The target was the molybdopterin synthase sulfur carrier subunit from Actinomycetes.

Target sequence: MGATVFLPQALQADSGGVAKVDIPLGDGGTLPLSGVLDELASRHPRLNQRIRDEQGRLRRFVNVYVDSDECRALSGLDTPVTNGSEVRVMPSVAGG

Starting antibody Fv, numbered sequentially along each chain: VH: QVQLVQSGAEVKKPGASVKVSCKASGYTFTDHPMNWVRQATGQGLEWMGWMNPKKDRTGYAQKFQGRVTMTRNTSISTAYMELSSLRSEDTAVYYCARNEESENGGNYPGMDVWGQGTTVTVSS VL: QSVLTQPPSVSAAPGQKVTISCSGSSSNIGVYSVYWYQQLPGTAPKLLIYSNDERASGIPDRFSGSKSGTSATLGITGLQTGDEADYYCGTMDTSSLHGHVFGGGTKLTVL

A model of the two together, with the target as the first chain:
Amino acid sequence: MGATVFLPQALQADSGGVAKVDIPLGDGGTLPLSGVLDELASRHPRLNQRIRDEQGRLRRFVNVYVDSDECRALSGLDTPVTNGSEVRVMPSVAGG
Amino acid sequence: QVQLVQSGAEVKKPGASVKVSCKASGYTFTDHPMNWVRQATGQGLEWMGWMNPKKDRTGYAQKFQGRVTMTRNTSISTAYMELSSLRSEDTAVYYCARNEESENGGNYPGMDVWGQGTTVTVSS
Amino acid sequence: QSVLTQPPSVSAAPGQKVTISCSGSSSNIGVYSVYWYQQLPGTAPKLLIYSNDERASGIPDRFSGSKSGTSATLGITGLQTGDEADYYCGTMDTSSLHGHVFGGGTKLTVL
Repeated sequence: MGATVFLPQALQADSGGVAKVDIPLGDGGTLPLSGVLDELASRHPRLNQRIRDEQGRLRRFVNVYVDSDECRALSGLDTPVTNGSEVRVMPSVAGG
Repeated sequence: QVQLVQSGAEVKKPGASVKVSCKASGYTFTDHPMNWVRQATGQGLEWMGWMNPKKDRTGYAQKFQGRVTMTRNTSISTAYMELSSLRSEDTAVYYCARNEESENGGNYPGMDVWGQGTTVTVSS
Repeated sequence: QSVLTQPPSVSAAPGQKVTISCSGSSSNIGVYSVYWYQQLPGTAPKLLIYSNDERASGIPDRFSGSKSGTSATLGITGLQTGDEADYYCGTMDTSSLHGHVFGGGTKLTVL
């Protein structure tokens, strides 16, 4: 019961070497994407620094997909994440 | 300048359908979901649904499920809302409204640009 | 449906302040950002506040927003006659994917 965050190889040094992190949502649960990233940050604070700035905003060169849609094309950090959702973090090659 | 321009007023009989258009200009149409919101005379705002023009995905409020269809034509940057089986209670102003673009290029679902509204009157 | 509860009306004199409340639940305001809209008579709504407390572009700082728990508040200071309008809170709701819910609206009269 939950969502899975997938991390590219370039970020795995900051996640303790793991390629994916399971985020529990509970039965019938939903969180905004910001809540999913907050849980990720509680476990891997250095990873969070690569994804969001100190104000909690996504860095401009970081794309986050909820299933197949980049979140800025949906509702941004308020995009709902449900049980079975896949969240993919994709840093830009231009680097930030 | 960023603008949403809607089609003109419609008068319909009960049981008919109406299709309202919303033409976007001044921004990349496929980067922003489009919402449809209606307002009956003297009443509040009622969200009907949204459409992601990049992927042609939609979500409808439960009240309108089965009666509403939201589509788009990306080559002319135009969104459409069609409501079928019209009743007198569907008399309202219908707005299109896009998801907000923040000052920081941010990720906020507020509706920052609204069309001028399209009055639909359903009467016998 | 009016899932969010607002007072139907508020009033105050020019130069004074008002607050407009918006009551929701753990399925909406409790987990999602709150937005505020102003609707002047005969016009489309206009975004005032996004992300609970951020002013939209061009909105003067006498408009403010806040959120606590499952409730939100719009504050307006230095009231002007041009502020007479209907005010709506909005947020997303877990009952519908990407779905928005609105308050019933609050009519502000400047006397």

Every structure and every effect on binding described here came from computation rather than experiment.

## Round 1: VH 103 and VL 92

VH E103R/VL M92L was predicted to improve binding greatly and became the working design. In CDR-L3, VL Met92 had rested against target Ser75 and Pro80, whereas leucine lay against target Asp78. In CDR-H3, VH Glu103 had only grazed target Arg60, and the arginine found no lasting partner.

Nearby, VH Ser102 gained contact with target Arg72, and VH Gly105 formed a backbone hydrogen bond with target Leu58, although the salt bridge from VH Lys55 to target Asp69 was among the losses. A better-seated CDR-H3 may explain the gain, but neither substitution can be credited alone.

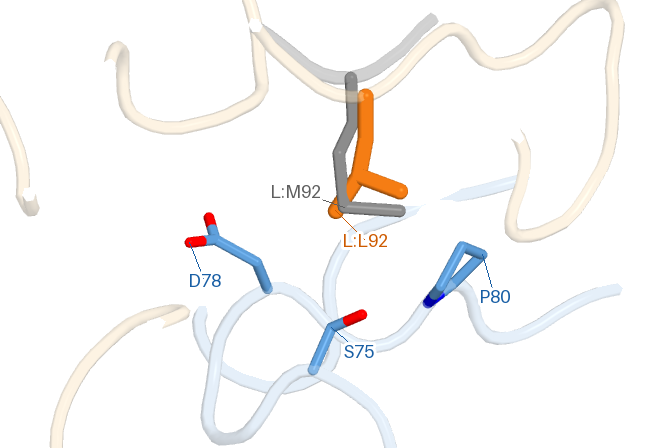
VL M92L is shown with target Ser75, Asp78 and Pro80, with the old side chain gray, the new one orange and target residues blue. Here and below, any dashes link polar atoms that lie close in one sampled model; the description keeps to bonds found in a majority of the models.

## Round 2: VH 55 and 106

With VH K55F/G106E, the modelled interaction got much weaker, and the pair was dropped. In CDR-H2, VH Lys55 had hydrogen-bonded to the backbone of target Ser68. Phenylalanine, whose side chain cannot make that bond, lay against target Arg72 and Ala73.

VH Glu106 formed a salt bridge with target Arg57 but lost the glycine's backbone hydrogen bond to target Leu77, and the antibody shifted on the target. The new charge pair apparently did not make up for the disturbance.

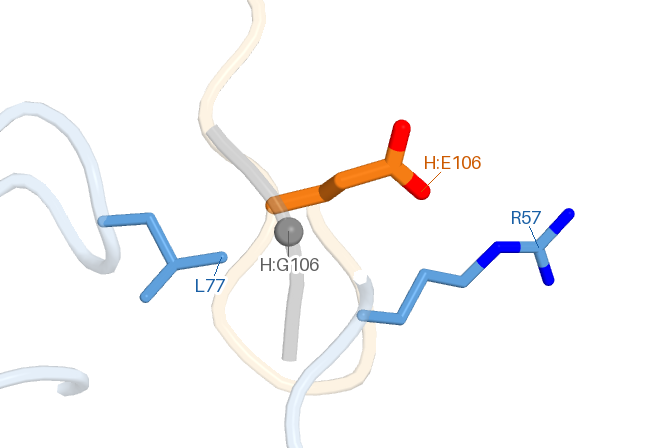
VH G106E is shown with target Arg57 and Leu77.

## Round 3: VH 55 and VL 92

VH K55E/VL L92D was predicted to be strongly deleterious and was not kept. No reliable bound structure emerged, so only the old contacts offered clues. VL Leu92 had touched target Asp78, and VH Lys55 had bonded to target Ser68, next to Asp69. Both substitutions therefore risked placing like charges together.

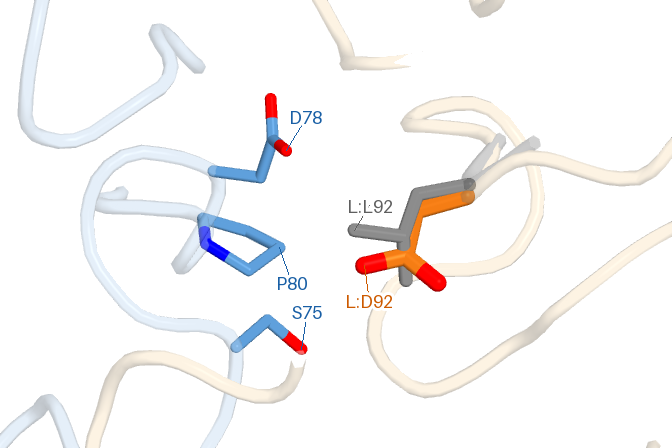
VL L92D is overlaid on the earlier design's pose, beside target Ser75, Asp78 and Pro80.

## Round 4: VH 106 and VL 31

The predicted effect of VH G106D/VL V31A was negative, so the working design stayed as it was. VH Asp106 kept the backbone bond to target Leu77 and added a salt bridge with target Arg57. In CDR-L1, VL residue 31 only brushed target Pro32, whether as valine or alanine. These contacts did not explain the decline.

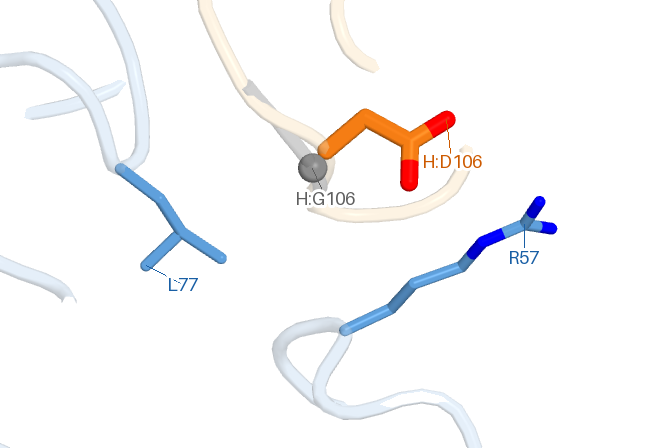
VH G106D is shown with target Arg57 and Leu77.

## Round 5: VH 108 and VL 32

VH Y108R/VL Y32P was predicted to impair binding severely and was discarded. VH Tyr108 had lain against target Ser75 and Asp78 and hydrogen-bonded to both through its backbone. VL Tyr32 had covered target Pro32, Asp78 and Pro80.

The variant could not be placed with confidence. Removing two aromatic rings around target Asp78 plausibly cost much of the packing there, and proline may also have distorted CDR-L1.

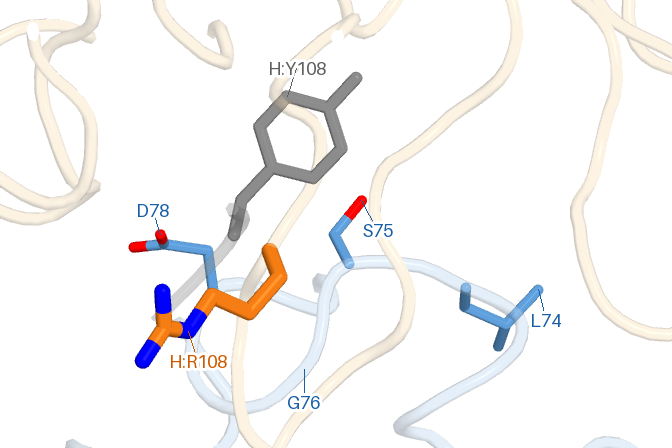
VH Y108R is overlaid on the earlier design's pose, with target Leu74, Ser75, Gly76 and Asp78.

## Round 6: VH 102 and VL 92

VH S102Y/VL L92Y was predicted to be highly damaging and was set aside. VH Ser102 had sat against target Arg72, and VL Leu92 against target Asp78. One or both sites may have lacked room for a tyrosine ring, though the variant gave no dependable complex in which to check.

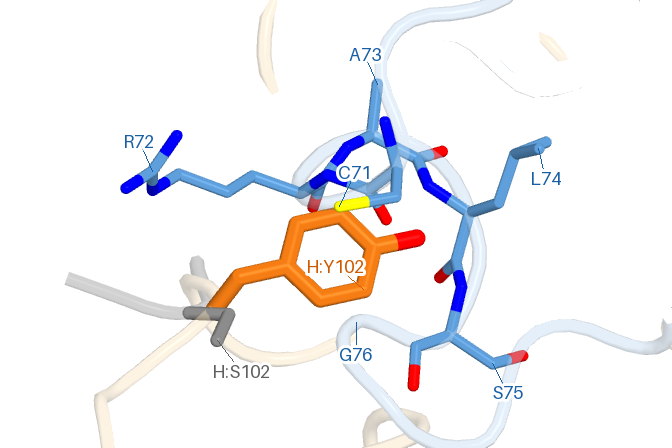
VH S102Y is overlaid on the earlier design's pose, beside the target stretch from Cys71 to Gly76.

## Round 7: VH 104 and 107

VH N104D/N107H was predicted to be beneficial, and both substitutions entered the working design. VH Asn104 had simply touched target Arg57, and the similarly sized aspartate turned that contact into a salt bridge. VH Asn107 had leaned on target Asp78. Histidine kept that contact, added a hydrogen bond to the same residue and reached target Leu77.

VH Ser102 also gained a backbone hydrogen bond with target Arg72. Either substitution could have helped, since each added a polar interaction where a contact already existed.

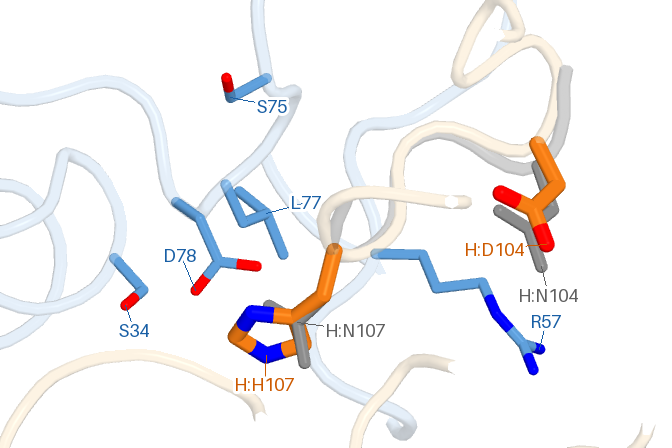
VH N104D/N107H is shown with target Ser34, Arg57, Ser75, Leu77 and Asp78.

## Round 8: VH 108 and VL 97

VH Y108K/VL L97V made the modelled interaction far weaker and was not carried forward. The substitutions removed the ring lying on target Ser75 and Asp78 and shortened a CDR-L3 side chain that had reached target Pro80. The new binding arrangement was uncertain. As in round 5, a flexible cation may have been a poor substitute for tyrosine, even beside an acidic target residue.

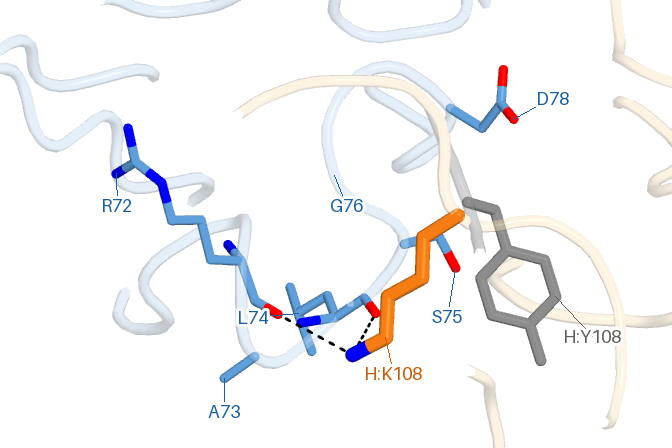
VH Y108K is shown with target Arg72 through Gly76, and Asp78.

## Round 9: VH 31 and 101

The predicted effect of VH D31S/E101R was positive, and this variant became the working design. In CDR-H1, VH residue 31 made only glancing contact with target Ala73 before and after. VH Glu101 had rested on target Arg72, whereas arginine formed a salt bridge with target Glu70.

The backbones of VH Ser102 and Arg103 gained hydrogen bonds to target Arg72. At target Pro80, VL Tyr32 gained a contact and VL Leu97 lost one. The charge reversal may have freed target Arg72 to engage the loop backbone, but it was not tested alone.

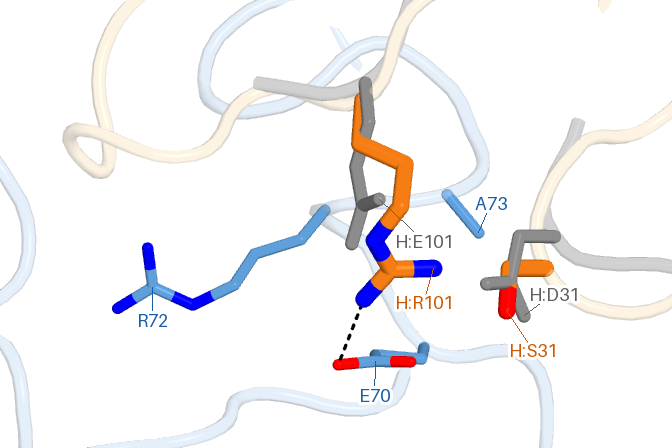
VH D31S/E101R is shown with target Glu70, Arg72 and Ala73.

## Round 10: VH 102 and 106

VH S102E/G106W was predicted to impair binding greatly and was rejected. Both positions kept their backbone-to-backbone bonds. VH Glu102 added a salt bridge with target Arg72, and VH Trp106 spread over target Gly56, Arg57 and Leu77.

However, VH Asp104 lost its salt bridge to target Arg57, and VH Arg103 lost its hydrogen bond to target Arg72. The larger side chains seem to have competed with their neighbours for the same two arginines.

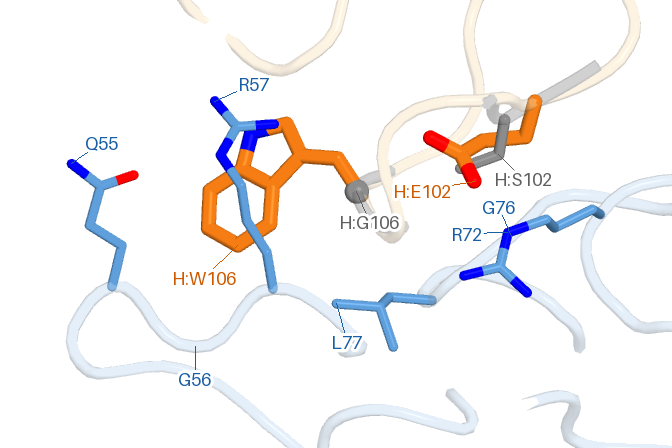
VH S102E/G106W is shown with target Gln55, Gly56, Arg57, Arg72, Gly76 and Leu77.

## Round 11: VH 106 and VL 32

VH G106N/VL Y32L had a strongly negative predicted effect, leaving the working design unchanged. Of the tyrosine's contacts with target Pro32, Asp78 and Pro80, VL Leu32 retained only the last. VH Asn106 kept the backbone bond to target Leu77 and touched target Arg57, against which VH Asp104 no longer packed.

VH Ser102 and Arg103 also lost hydrogen bonds to target Arg72. Reduced coverage by CDR-L1 and crowding in CDR-H3 were both plausible causes.

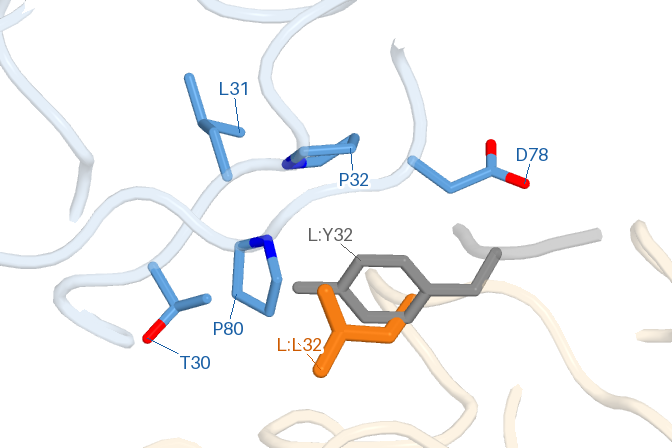
VL Y32L is shown with target Thr30, Leu31, Pro32, Asp78 and Pro80.

## Round 12: VH 102 and VL 92

VH S102T/VL L92D was predicted to be severely deleterious and was dropped. VH Ser102 had fitted against target Arg72, and VL Leu92 by now touched both target Asp78 and Pro80. No trustworthy complex was obtained, as with the same VL aspartate in round 3. Repulsion from target Asp78 would fit both results, although threonine's extra methyl group may also have interfered.

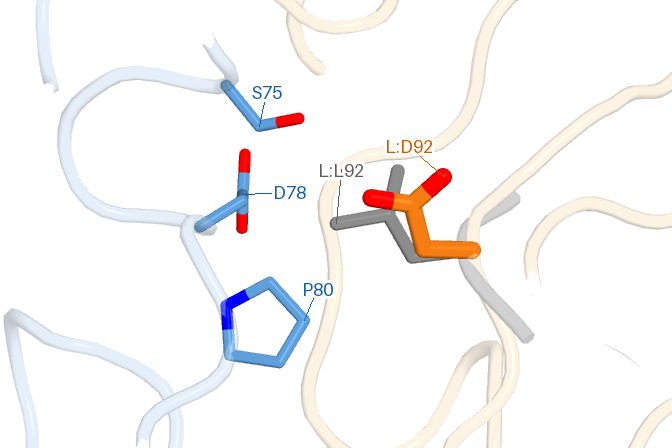
VL L92D is overlaid on the earlier design's pose, near target Ser75, Asp78 and Pro80.

## Round 13: VH 102 and 108

With VH S102R/Y108R, the modelled interaction again got much weaker, and neither substitution was kept. The serine had held target Arg72, and the tyrosine target Ser75 and Asp78. The variant's contacts could not be established. Arginine at VH 102 may have brought unwelcome bulk and like charge to target Arg72, on top of the loss of the tyrosine ring.

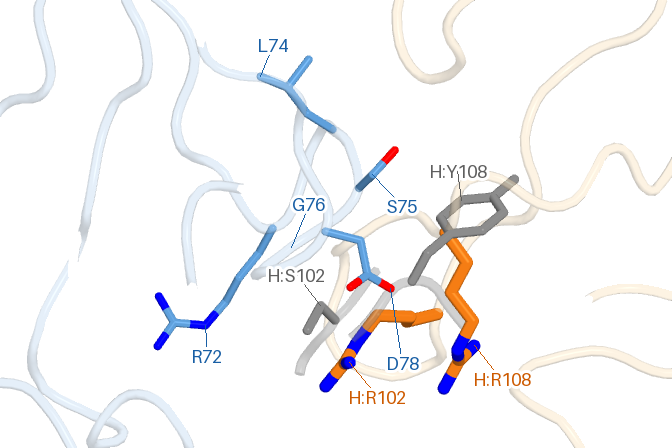
VH S102R/Y108R is shown with target Arg72, Leu74, Ser75, Gly76 and Asp78.

## Round 14: VH 57 and 101

VH R57K/R101W was predicted to be roughly neutral, and the working design was retained. In CDR-H2, VH Arg57 had formed a salt bridge with target Asp69, which lysine scarcely reached. VH Trp101 gave up the bridge to target Glu70 and lay against target Arg72 and Ala73.

VL Leu97 and His98 gained contact with target Pro80. New packing may have offset the lost charge pairs, suggesting that neither bridge was indispensable.

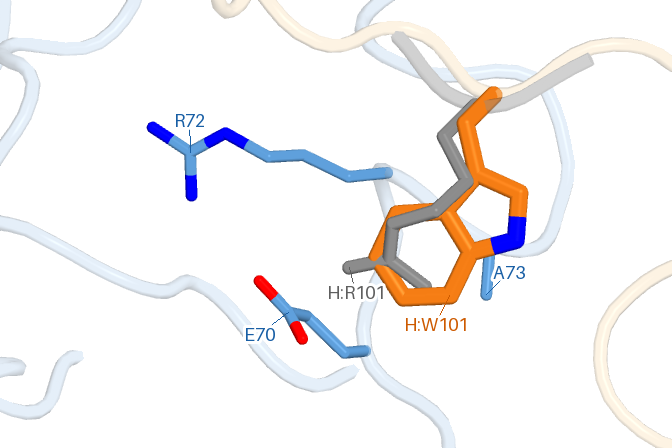
VH R101W is shown with target Glu70, Arg72 and Ala73.

## Round 15: VH 52 and 108

VH N52Q/Y108H was predicted to impair binding and was not adopted. In CDR-H2, VH Gln52 preserved the hydrogen bond to target Asp69, while VH His108 reproduced the tyrosine's contacts with target Ser75 and Asp78. The substituted sites thus offered no clear explanation. Contacts elsewhere were both gained and lost, including the loss of a hydrogen bond from VH Ser102 to target Arg72.

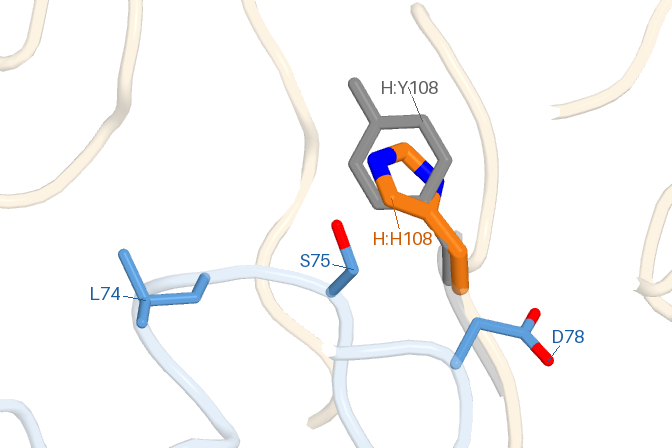
VH Y108H is shown with target Leu74, Ser75 and Asp78.

## The best design

The working design from round 9 ranked highest and was predicted to bind far better than the start. It carried VH D31S/E101R/E103R/N104D/N107H and VL M92L.

Final sequence: VH: QVQLVQSGAEVKKPGASVKVSCKASGYTFTSHPMNWVRQATGQGLEWMGWMNPKKDRTGYAQKFQGRVTMTRNTSISTAYMELSSLRSEDTAVYYCARNERSRDGGHYPGMDVWGQGTTVTVSS VL: QSVLTQPPSVSAAPGQKVTISCSGSSSNIGVYSVYWYQQLPGTAPKLLIYSNDERASGIPDRFSGSKSGTSATLGITGLQTGDEADYYCGTLDTSSLHGHVFGGGTKLTVL

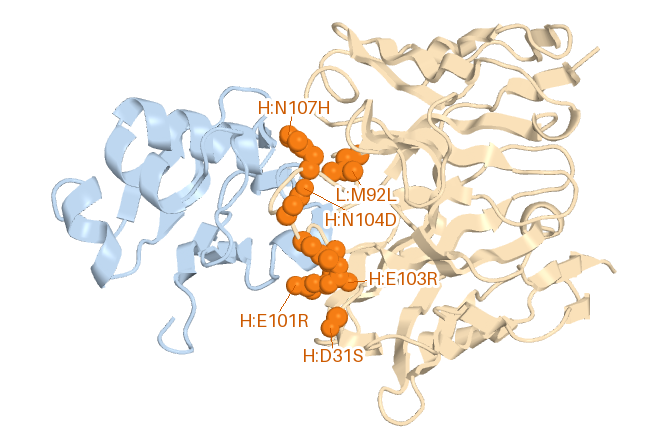
The whole final complex is shown with the target pale blue, the antibody pale orange and side chains that differ from the start as orange spheres.

## What this target wants

The predictions favored a CDR-H3 that bonded to the target backbone, pairing VH Ser102, Gly105, Gly106 and Tyr108 with target Arg72, Leu58, Leu77 and Ser75, respectively. Because substitutions came in pairs, individual side-chain preferences remain inferences. The favored pattern was a small serine at VH 102, glycine at VH 106, an acid at VH 104 for target Arg57, and histidine at VH 107 for target Asp78.

Around target Asp78 and Pro80, the models preferred tyrosines at VH 108 and VL 32 and a medium-sized hydrophobic residue at VL 92. VH Trp50 and VL His98 covered target Leu74, while polar and basic CDR-H2 residues met target Ser68 and Asp69. VH 101 appeared to accept either arginine or tryptophan.

The predictions argued against enlarging VH 102 or 106, replacing either tyrosine, putting aspartate or tyrosine at VL 92, or swapping VH Lys55 for phenylalanine or glutamate. An added salt bridge was not enough to improve predicted binding, especially when existing bonds along CDR-H3 gave way.